Mutating a nanobody against Spiroplasma cytidine deaminase

Target, cytidine deaminase from Spiroplasma: MKKEIIFEKLKLLLKNAYVPYSKFPVSCIVFLKDGTEVRGVNVENAAFPSGICAERVALPQVFAMGYNKNDIESLAIMTSSKGFGSPCGMCRQFMSELFDKNVDIEMFNIDKYLGKFTIDDFLPYQFSSKELK

Starting nanobody (VHH): QVQLQESGGGLVQAGGSLRLSCAASGRTFSDLLVGWFRQAPGKEREFVAAVFVETGATYNADSVKGRFTISRDNAKNTVSLQMNSLKPEDTAVYYCAAERVFAITSKYWEYWGQGTQVTVSS

The predicted pose of the binder on its target:
Amino acid sequence: MKKEIIFEKLKLLLKNAYVPYSKFPVSCIVFLKDGTEVRGVNVENAAFPSGICAERVALPQVFAMGYNKNDIESLAIMTSSKGFGSPCGMCRQFMSELFDKNVDIEMFNIDKYLGKFTIDDFLPYQFSSKELK
Amino acid sequence: QVQLQESGGGLVQAGGSLRLSCAASGRTFSDLLVGWFRQAPGKEREFVAAVFVETGATYNADSVKGRFTISRDNAKNTVSLQMNSLKPEDTAVYYCAAERVFAITSKYWEYWGQGTQVTVSS
């Protein structure tokens, strides 16, 4: 899919975010291997720890629809920043449970495509199920 | 669901013009990304142009840039492809396609029309 089309989809989604406190919308699209797209936007809370990032809105829906983590091809994230806005630590940990290194994470800001990353680029020493033994 | 019906194909001389139309039926035209693809015999289907109905933002393939213009008509729920300066290499079956942009989930180009033949003679 052309990066320009993904950019416009993400930009249109930003308008649906609930961000009365930060005024910093984030949008996300999960691309499944069968061509299904699953969307999320951030939803803030006055008690900030109760807010939910765009990735954590989109990814649970994949499972609710009957897919599993192996069906995930890539994820695209747009922040409303003009710089590089990366996923927060909680969102990185959430994604690390679901993504292997083959899952592309495509980052956008409000102006442009920033590049393609993997979860290892954001969380190189991940907490994993191996830590729970 | 969304149904798509193409019209306006035909035979045209090189250098000529043709206007394709795609009528969309369904609940919410403004929620669509609508595009045109084409497929010449023995070749893969290729992207031509697309428009986001909500904003009017458009995207063209490099091979048709400056010659083809995609547009929308919200009153008629149609998307048109104005094709100018046609070349024999533009000969193909042209397909209208669409996807839902604001749906919680969608498929990439989930709806397709039947196609309309465009033939450009030299």

The site joined a target helix, carrying Ile5, Glu8, Lys9 and Leu12, to a strand running from Gly35 to Arg39. The nanobody's CDR2 covered the helix, while its CDR3 paired with the strand through backbone hydrogen bonds. Residues are numbered sequentially along each chain, not by an antibody scheme.

Binding was never measured, and every structure and outcome here came from a prediction model. Each design was made from the best one so far, called the template.

1. I104K/Y108K, both in CDR3, left predicted binding about the same. The lysines kept the backbone hydrogen bonds to target Arg39 and Gly35, which need no particular side chain. Lys108 touched target Phe31 and Glu37 in addition to Met1, without evident benefit, and the starting nanobody remained the template.

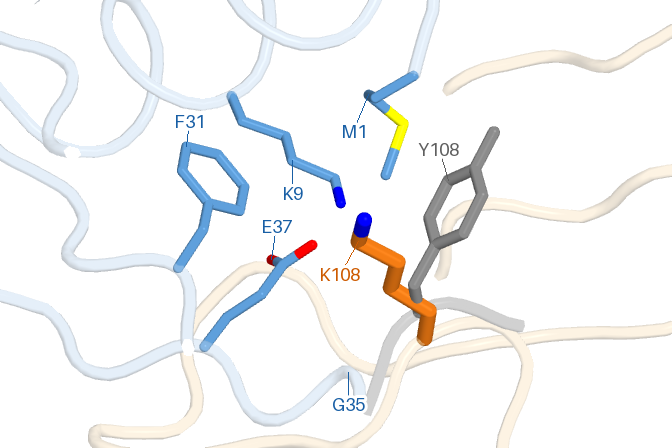
Y108K near target Met1, Phe31, Gly35 and Glu37, with the old side chain gray, the new one orange and target residues blue. The close-ups each come from a single predicted structure, whose polar contacts are dashed; the text counts only contacts that most of the models share.

2. Y59H/E99Q was a poorer predicted binder. In the template, Tyr59 of CDR2 lay against target Glu4, Ile5 and Glu8 and hydrogen-bonded to Glu8, while Glu99 of CDR3 formed a salt bridge with target Lys9. The variant could not be placed reliably, but the smaller ring or the lost charge may have been responsible.

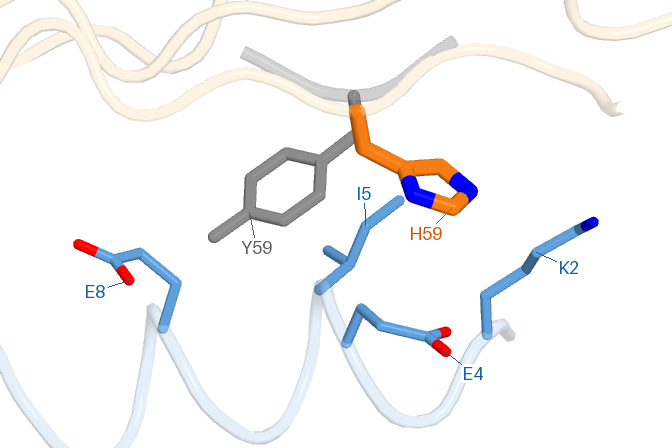
Y59H beside target Lys2, Glu4, Ile5 and Glu8.

3. L33I, in CDR1, was predicted to impair binding severely. Leu33 had only grazed target Ile5 and Lys9, yet its isomer left the binding mode uncertain. Such light contacts did not explain the loss; perhaps leucine supported the neighboring binder loops.

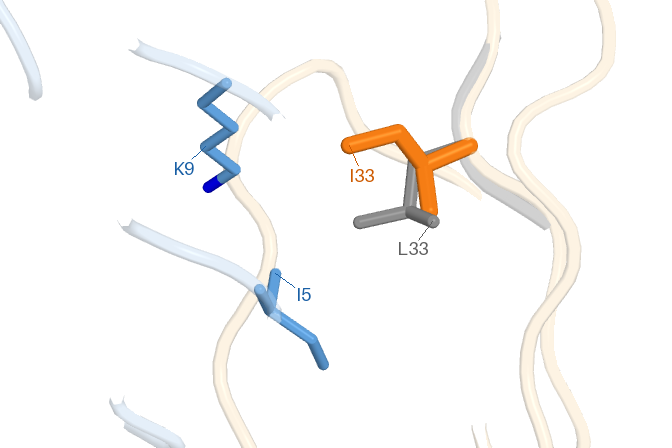
L33I overlaid on the template's pose, near target Ile5 and Lys9.

4. For F102R/S106Y in CDR3, the predicted effect was strongly negative. Phe102 had rested on target Leu12, and Ser106 had bonded to the backbone of target Glu37 and to Arg39. No dependable complex emerged, possibly because of charge at a hydrophobic contact or bulk beside the strand.

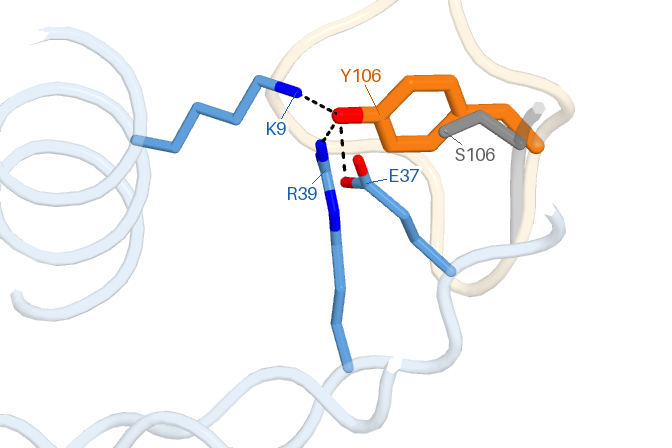
S106Y among target Lys9, Glu37 and Arg39.

5. F52E/S106E was far inferior by the score. Phe52 of CDR2 had spread its ring over target Ile5, Glu8, Lys9 and Leu12, a role that glutamate would fill poorly. The serine at the strand was also gone, and with no trustworthy pose, neither mutation could be singled out.

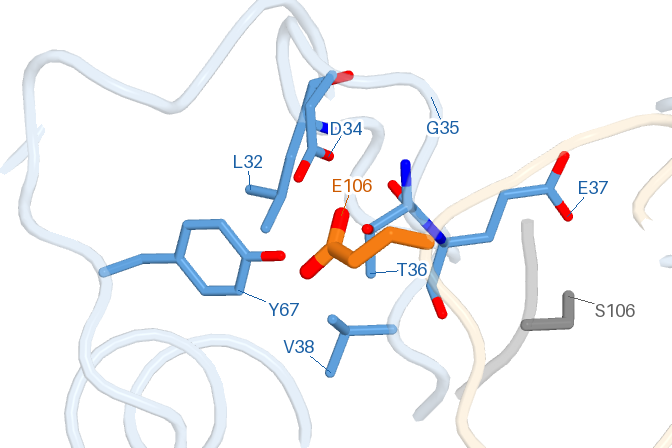
S106E overlaid on the template's pose, with target residues including Thr36, Glu37 and Val38.

6. A103D/T105I, in CDR3, was predicted to improve binding and became the template. Asp103 kept the backbone hydrogen bond to target Arg39, and Ile105 sat on target Val38 and Met65 as threonine had. Isoleucine plausibly suited that hydrophobic patch better, although an acid near arginine may also have helped. Elsewhere, binder Val101 gained contact with target Lys9, and binder Lys107 lost its bond to Thr36.

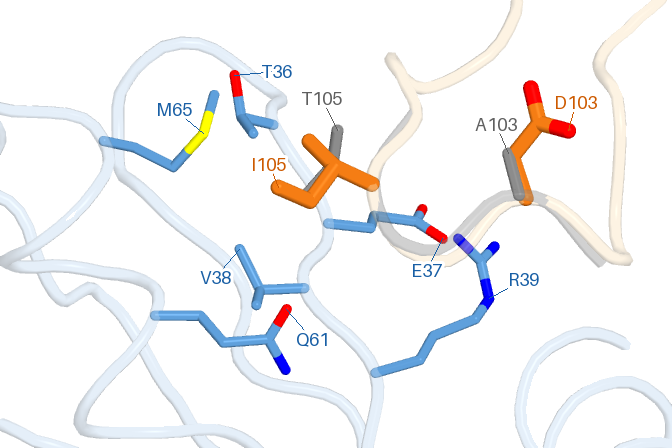
A103D/T105I with target Val38, Arg39, Gln61 and Met65.

7. T55S/I104T had a neutral predicted effect and was not retained. In CDR2, Ser55 hydrogen-bonded to target Glu8, which threonine had only brushed, and Thr104 preserved the backbone pairing with target Arg39. Binder Val101 lost its contact with Lys9, perhaps offsetting the new bond.

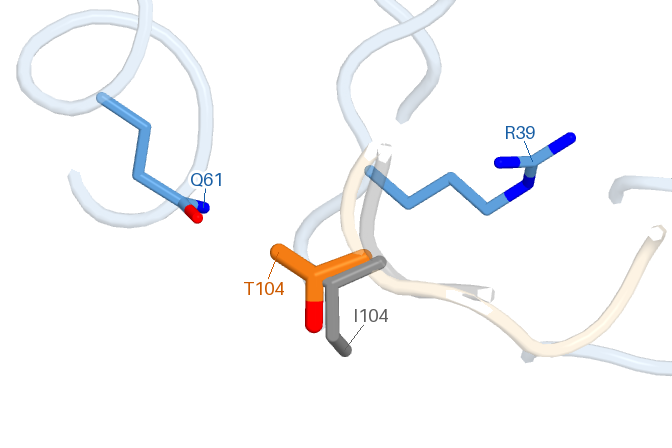
I104T next to target Arg39 and Gln61.

8. L33P/I105H was a much poorer predicted binder, with no reliable placement. Proline may have distorted CDR1, and the more polar histidine may have fitted target Val38 and Met65 less well than isoleucine. Design 3 had shown that replacing Leu33 alone could cause a loss this large.

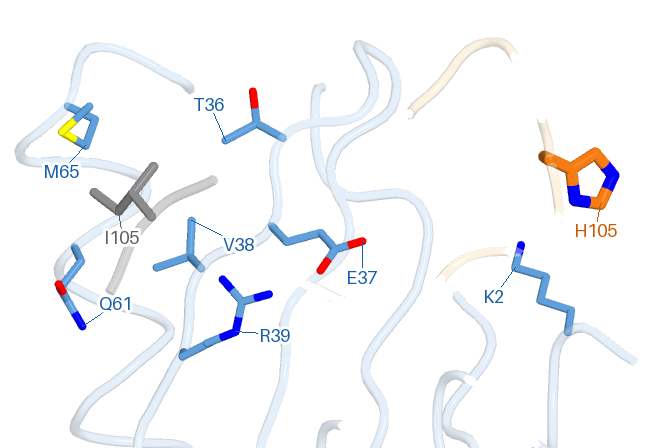
I105H overlaid on the template's pose, near target Val38, Gln61 and Met65.

9. F52Q/Y59V was predicted to impair binding greatly. It removed two CDR2 rings from the target helix: Phe52 from the surface between Ile5 and Leu12, and Tyr59 from Glu4. The resulting complex was uncertain, consistent with a helix that needed broad nonpolar cover.

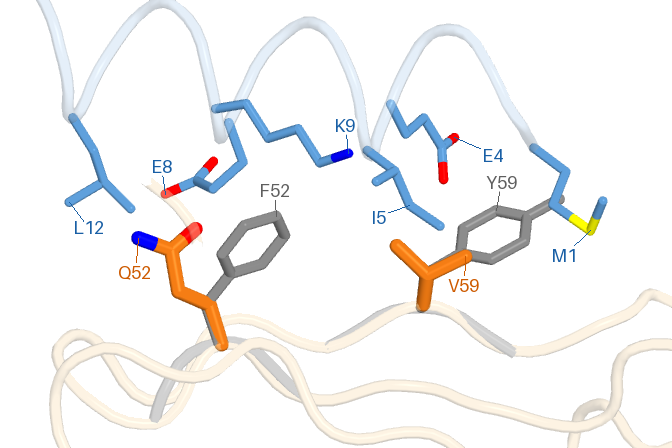
F52Q/Y59V overlaid on the template's pose, against target Glu4, Ile5, Glu8, Lys9 and Leu12.

10. I104T/Y108G was superior by the score and was carried forward. Thr104 still paired with target Arg39, whereas Gly108 gave up tyrosine's backbone bond to Gly35. Binder Glu54 and Glu99 gained salt bridges to target Lys15 and Arg39, respectively, and binder Tyr59 bonded to the Glu4 backbone. Meanwhile, binder Val101 lost contact with Lys9, and binder Lys107 its salt bridge to Asp34. Since I104T had brought no gain in design 7, glycine may have let the nanobody settle differently, though it was never tested alone.

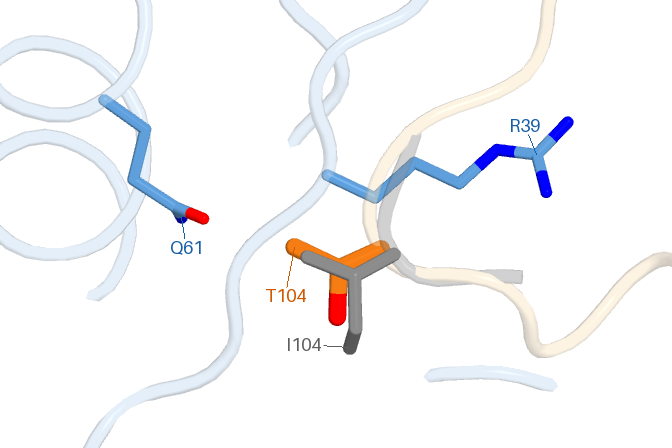
I104T with target Arg39 and Gln61.

11. The predicted effect of R100D, in CDR3, was positive, and it joined the template. Both residues bonded to target Arg39 through the backbone. The charge reversal probably suited a surface bearing Lys9 and Arg39, although Asp100 formed no salt bridge itself. Binder Glu54 now touched target Leu12, and binder Val101 and Lys107 recovered their links to Lys9 and Asp34.

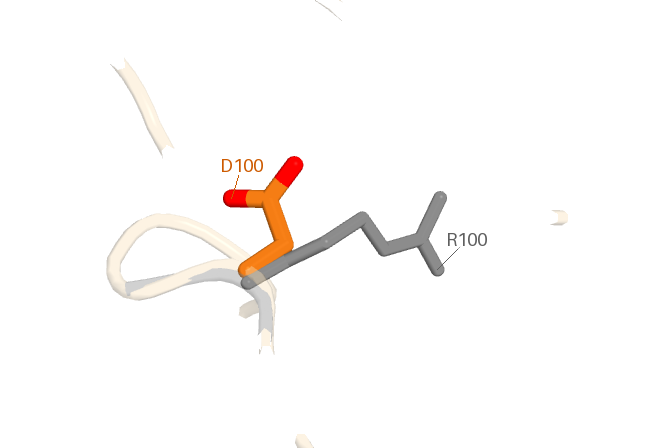
R100D, with no target residue close enough to be drawn.

12. T104E made little difference to predicted binding and was set aside. Glutamate kept threonine's backbone pairing with target Arg39 and added no salt bridge, suggesting that this position worked mostly through its main chain.

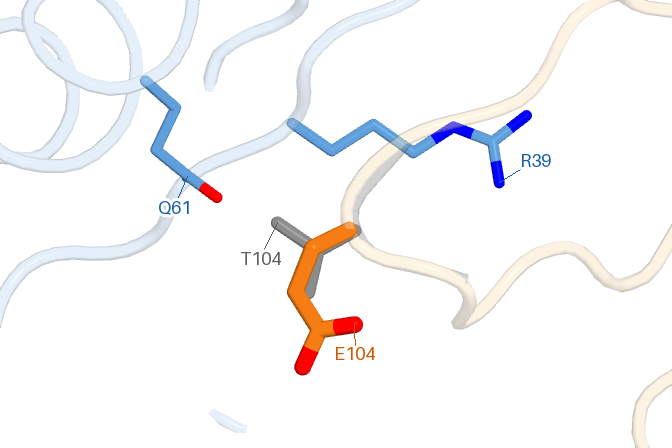
T104E beside target Arg39 and Gln61.

13. L33T was far inferior by the score. Threonine lost leucine's slight contact with target Ile5 and Lys9, and binder Thr55 lost a hydrogen bond to Glu8. That change in another loop again suggested a supporting role for Leu33.

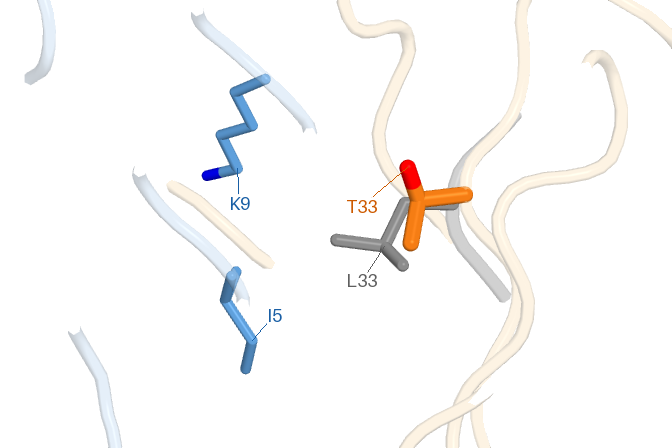
L33T near target Ile5 and Lys9.

14. T104K/G108N gave a much poorer predicted binder. Lys104 kept the pairing with target Arg39, and Asn108 restored contact with target Met1 and the backbone bond to Gly35. However, binder Glu54 parted from Leu12 and Lys15, and binder Asp100 from Arg39. Fastening this end of CDR3 may have cost better contacts elsewhere, though the added positive charge could also have contributed.

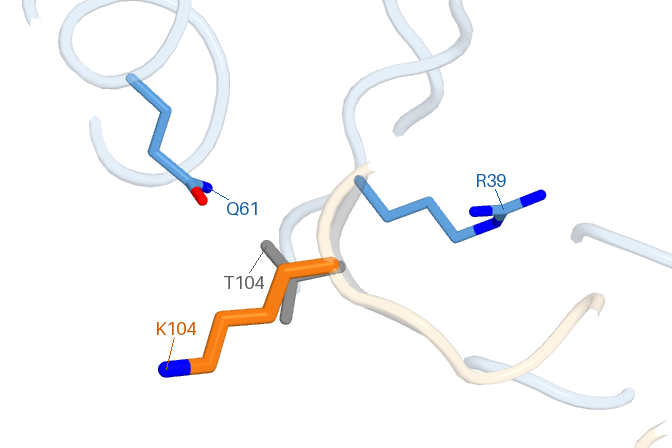
T104K alongside target Arg39 and Gln61.

15. With F52Y/T104I, the predicted effect was strongly negative. Tyr52 covered the same helix residues as phenylalanine and added a hydrogen bond to the backbone of target Ile5, while Ile104 stayed paired with Arg39. The contacts did not explain the loss. Earlier templates had tolerated Ile104, so the cost of burying a hydroxyl was one possible cause.

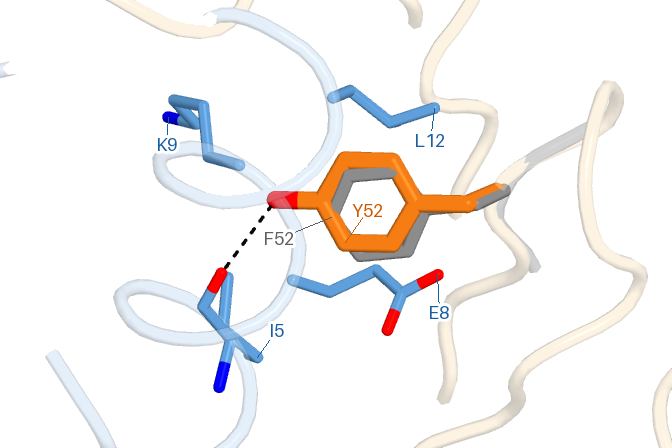
F52Y against target Ile5, Glu8, Lys9 and Leu12.

16. S106D was predicted to impair binding sharply. Aspartate kept the backbone pairing with target Glu37 and formed salt bridges with Lys9 and Arg39, but it also sat close to the negative charge of Glu37. Binder Val101 lost contact with Leu12, and binder Lys107 its bridge to Asp34. Repulsion or crowding may have outweighed the new ion pairs.

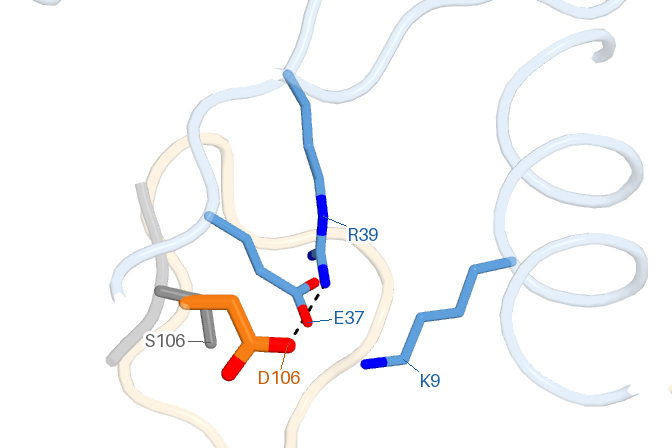
S106D among target Lys9, Glu37 and Arg39.

17. A57N/K107T was about level with the template by the score and was not adopted. In CDR2, Asn57 lay against and hydrogen-bonded to target Glu8, which alanine had hardly reached, and binder Tyr59 switched its bond from Glu4 to Glu8. Thr107 lost lysine's links to target Asp34, Thr36 and Tyr67, so gains and losses may have cancelled.

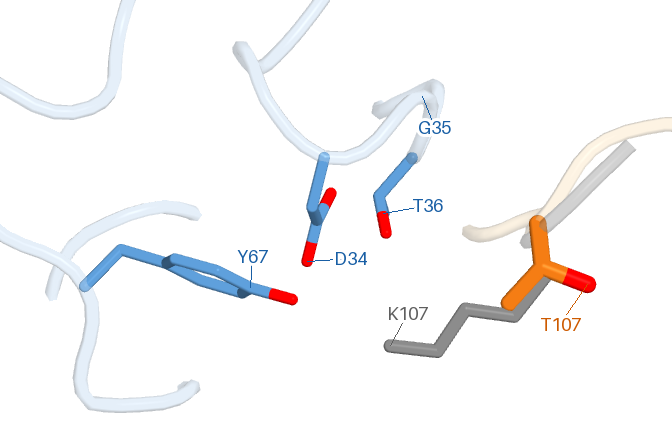
K107T near target Asp34, Gly35, Thr36 and Tyr67.

18. L33W was a far poorer predicted binder. Where leucine had lightly touched target Ile5 and Lys9, tryptophan left the complex unresolved. As with the other replacements, this suggested that the position needed leucine's particular shape.

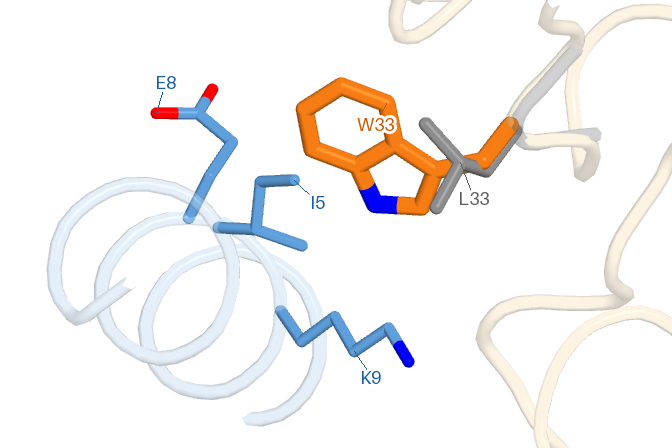
L33W overlaid on the template's pose, near target Ile5, Glu8 and Lys9.

The best overall was design 11, carrying R100D/A103D/I104T/T105I/Y108G. It was a far better predicted binder than the starting nanobody, and its interface was modelled with confidence.

Final sequence: QVQLQESGGGLVQAGGSLRLSCAASGRTFSDLLVGWFRQAPGKEREFVAAVFVETGATYNADSVKGRFTISRDNAKNTVSLQMNSLKPEDTAVYYCAAEDVFDTISKGWEYWGQGTQVTVSS

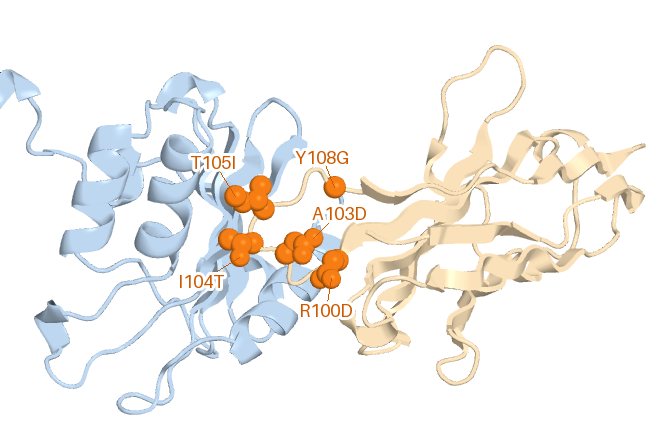
The final complex, with the target pale blue, the nanobody pale orange and the side chains that differ from the start as orange spheres.

On the target helix, the predictions favored nonpolar cover from binder Phe52, Tyr59, Val101 and Phe102, edged by polar links from Glu54 to target Lys15 and from Thr55 to target Glu8. Along the strand, they favored backbone pairing through binder positions 104 and 106. Position 104 accepted varied side chains, whereas 106 did best as a small, neutral serine. Between them, hydrophobic Ile105 appeared to suit target Val38 and Met65.

The predictions also favored an acidic stretch in CDR3, with Glu99 bridging target Lys9 and Arg39 and aspartate preferred to arginine at 100. Asp103, Ile105 and Gly108 each arrived in a double mutation, so their separate worth remained uncertain. The changes to avoid were replacements of binder Leu33, Phe52 or Ser106. Every design containing one was a much poorer predicted binder, even when the mutation looked conservative or added a hydrogen bond or salt bridge.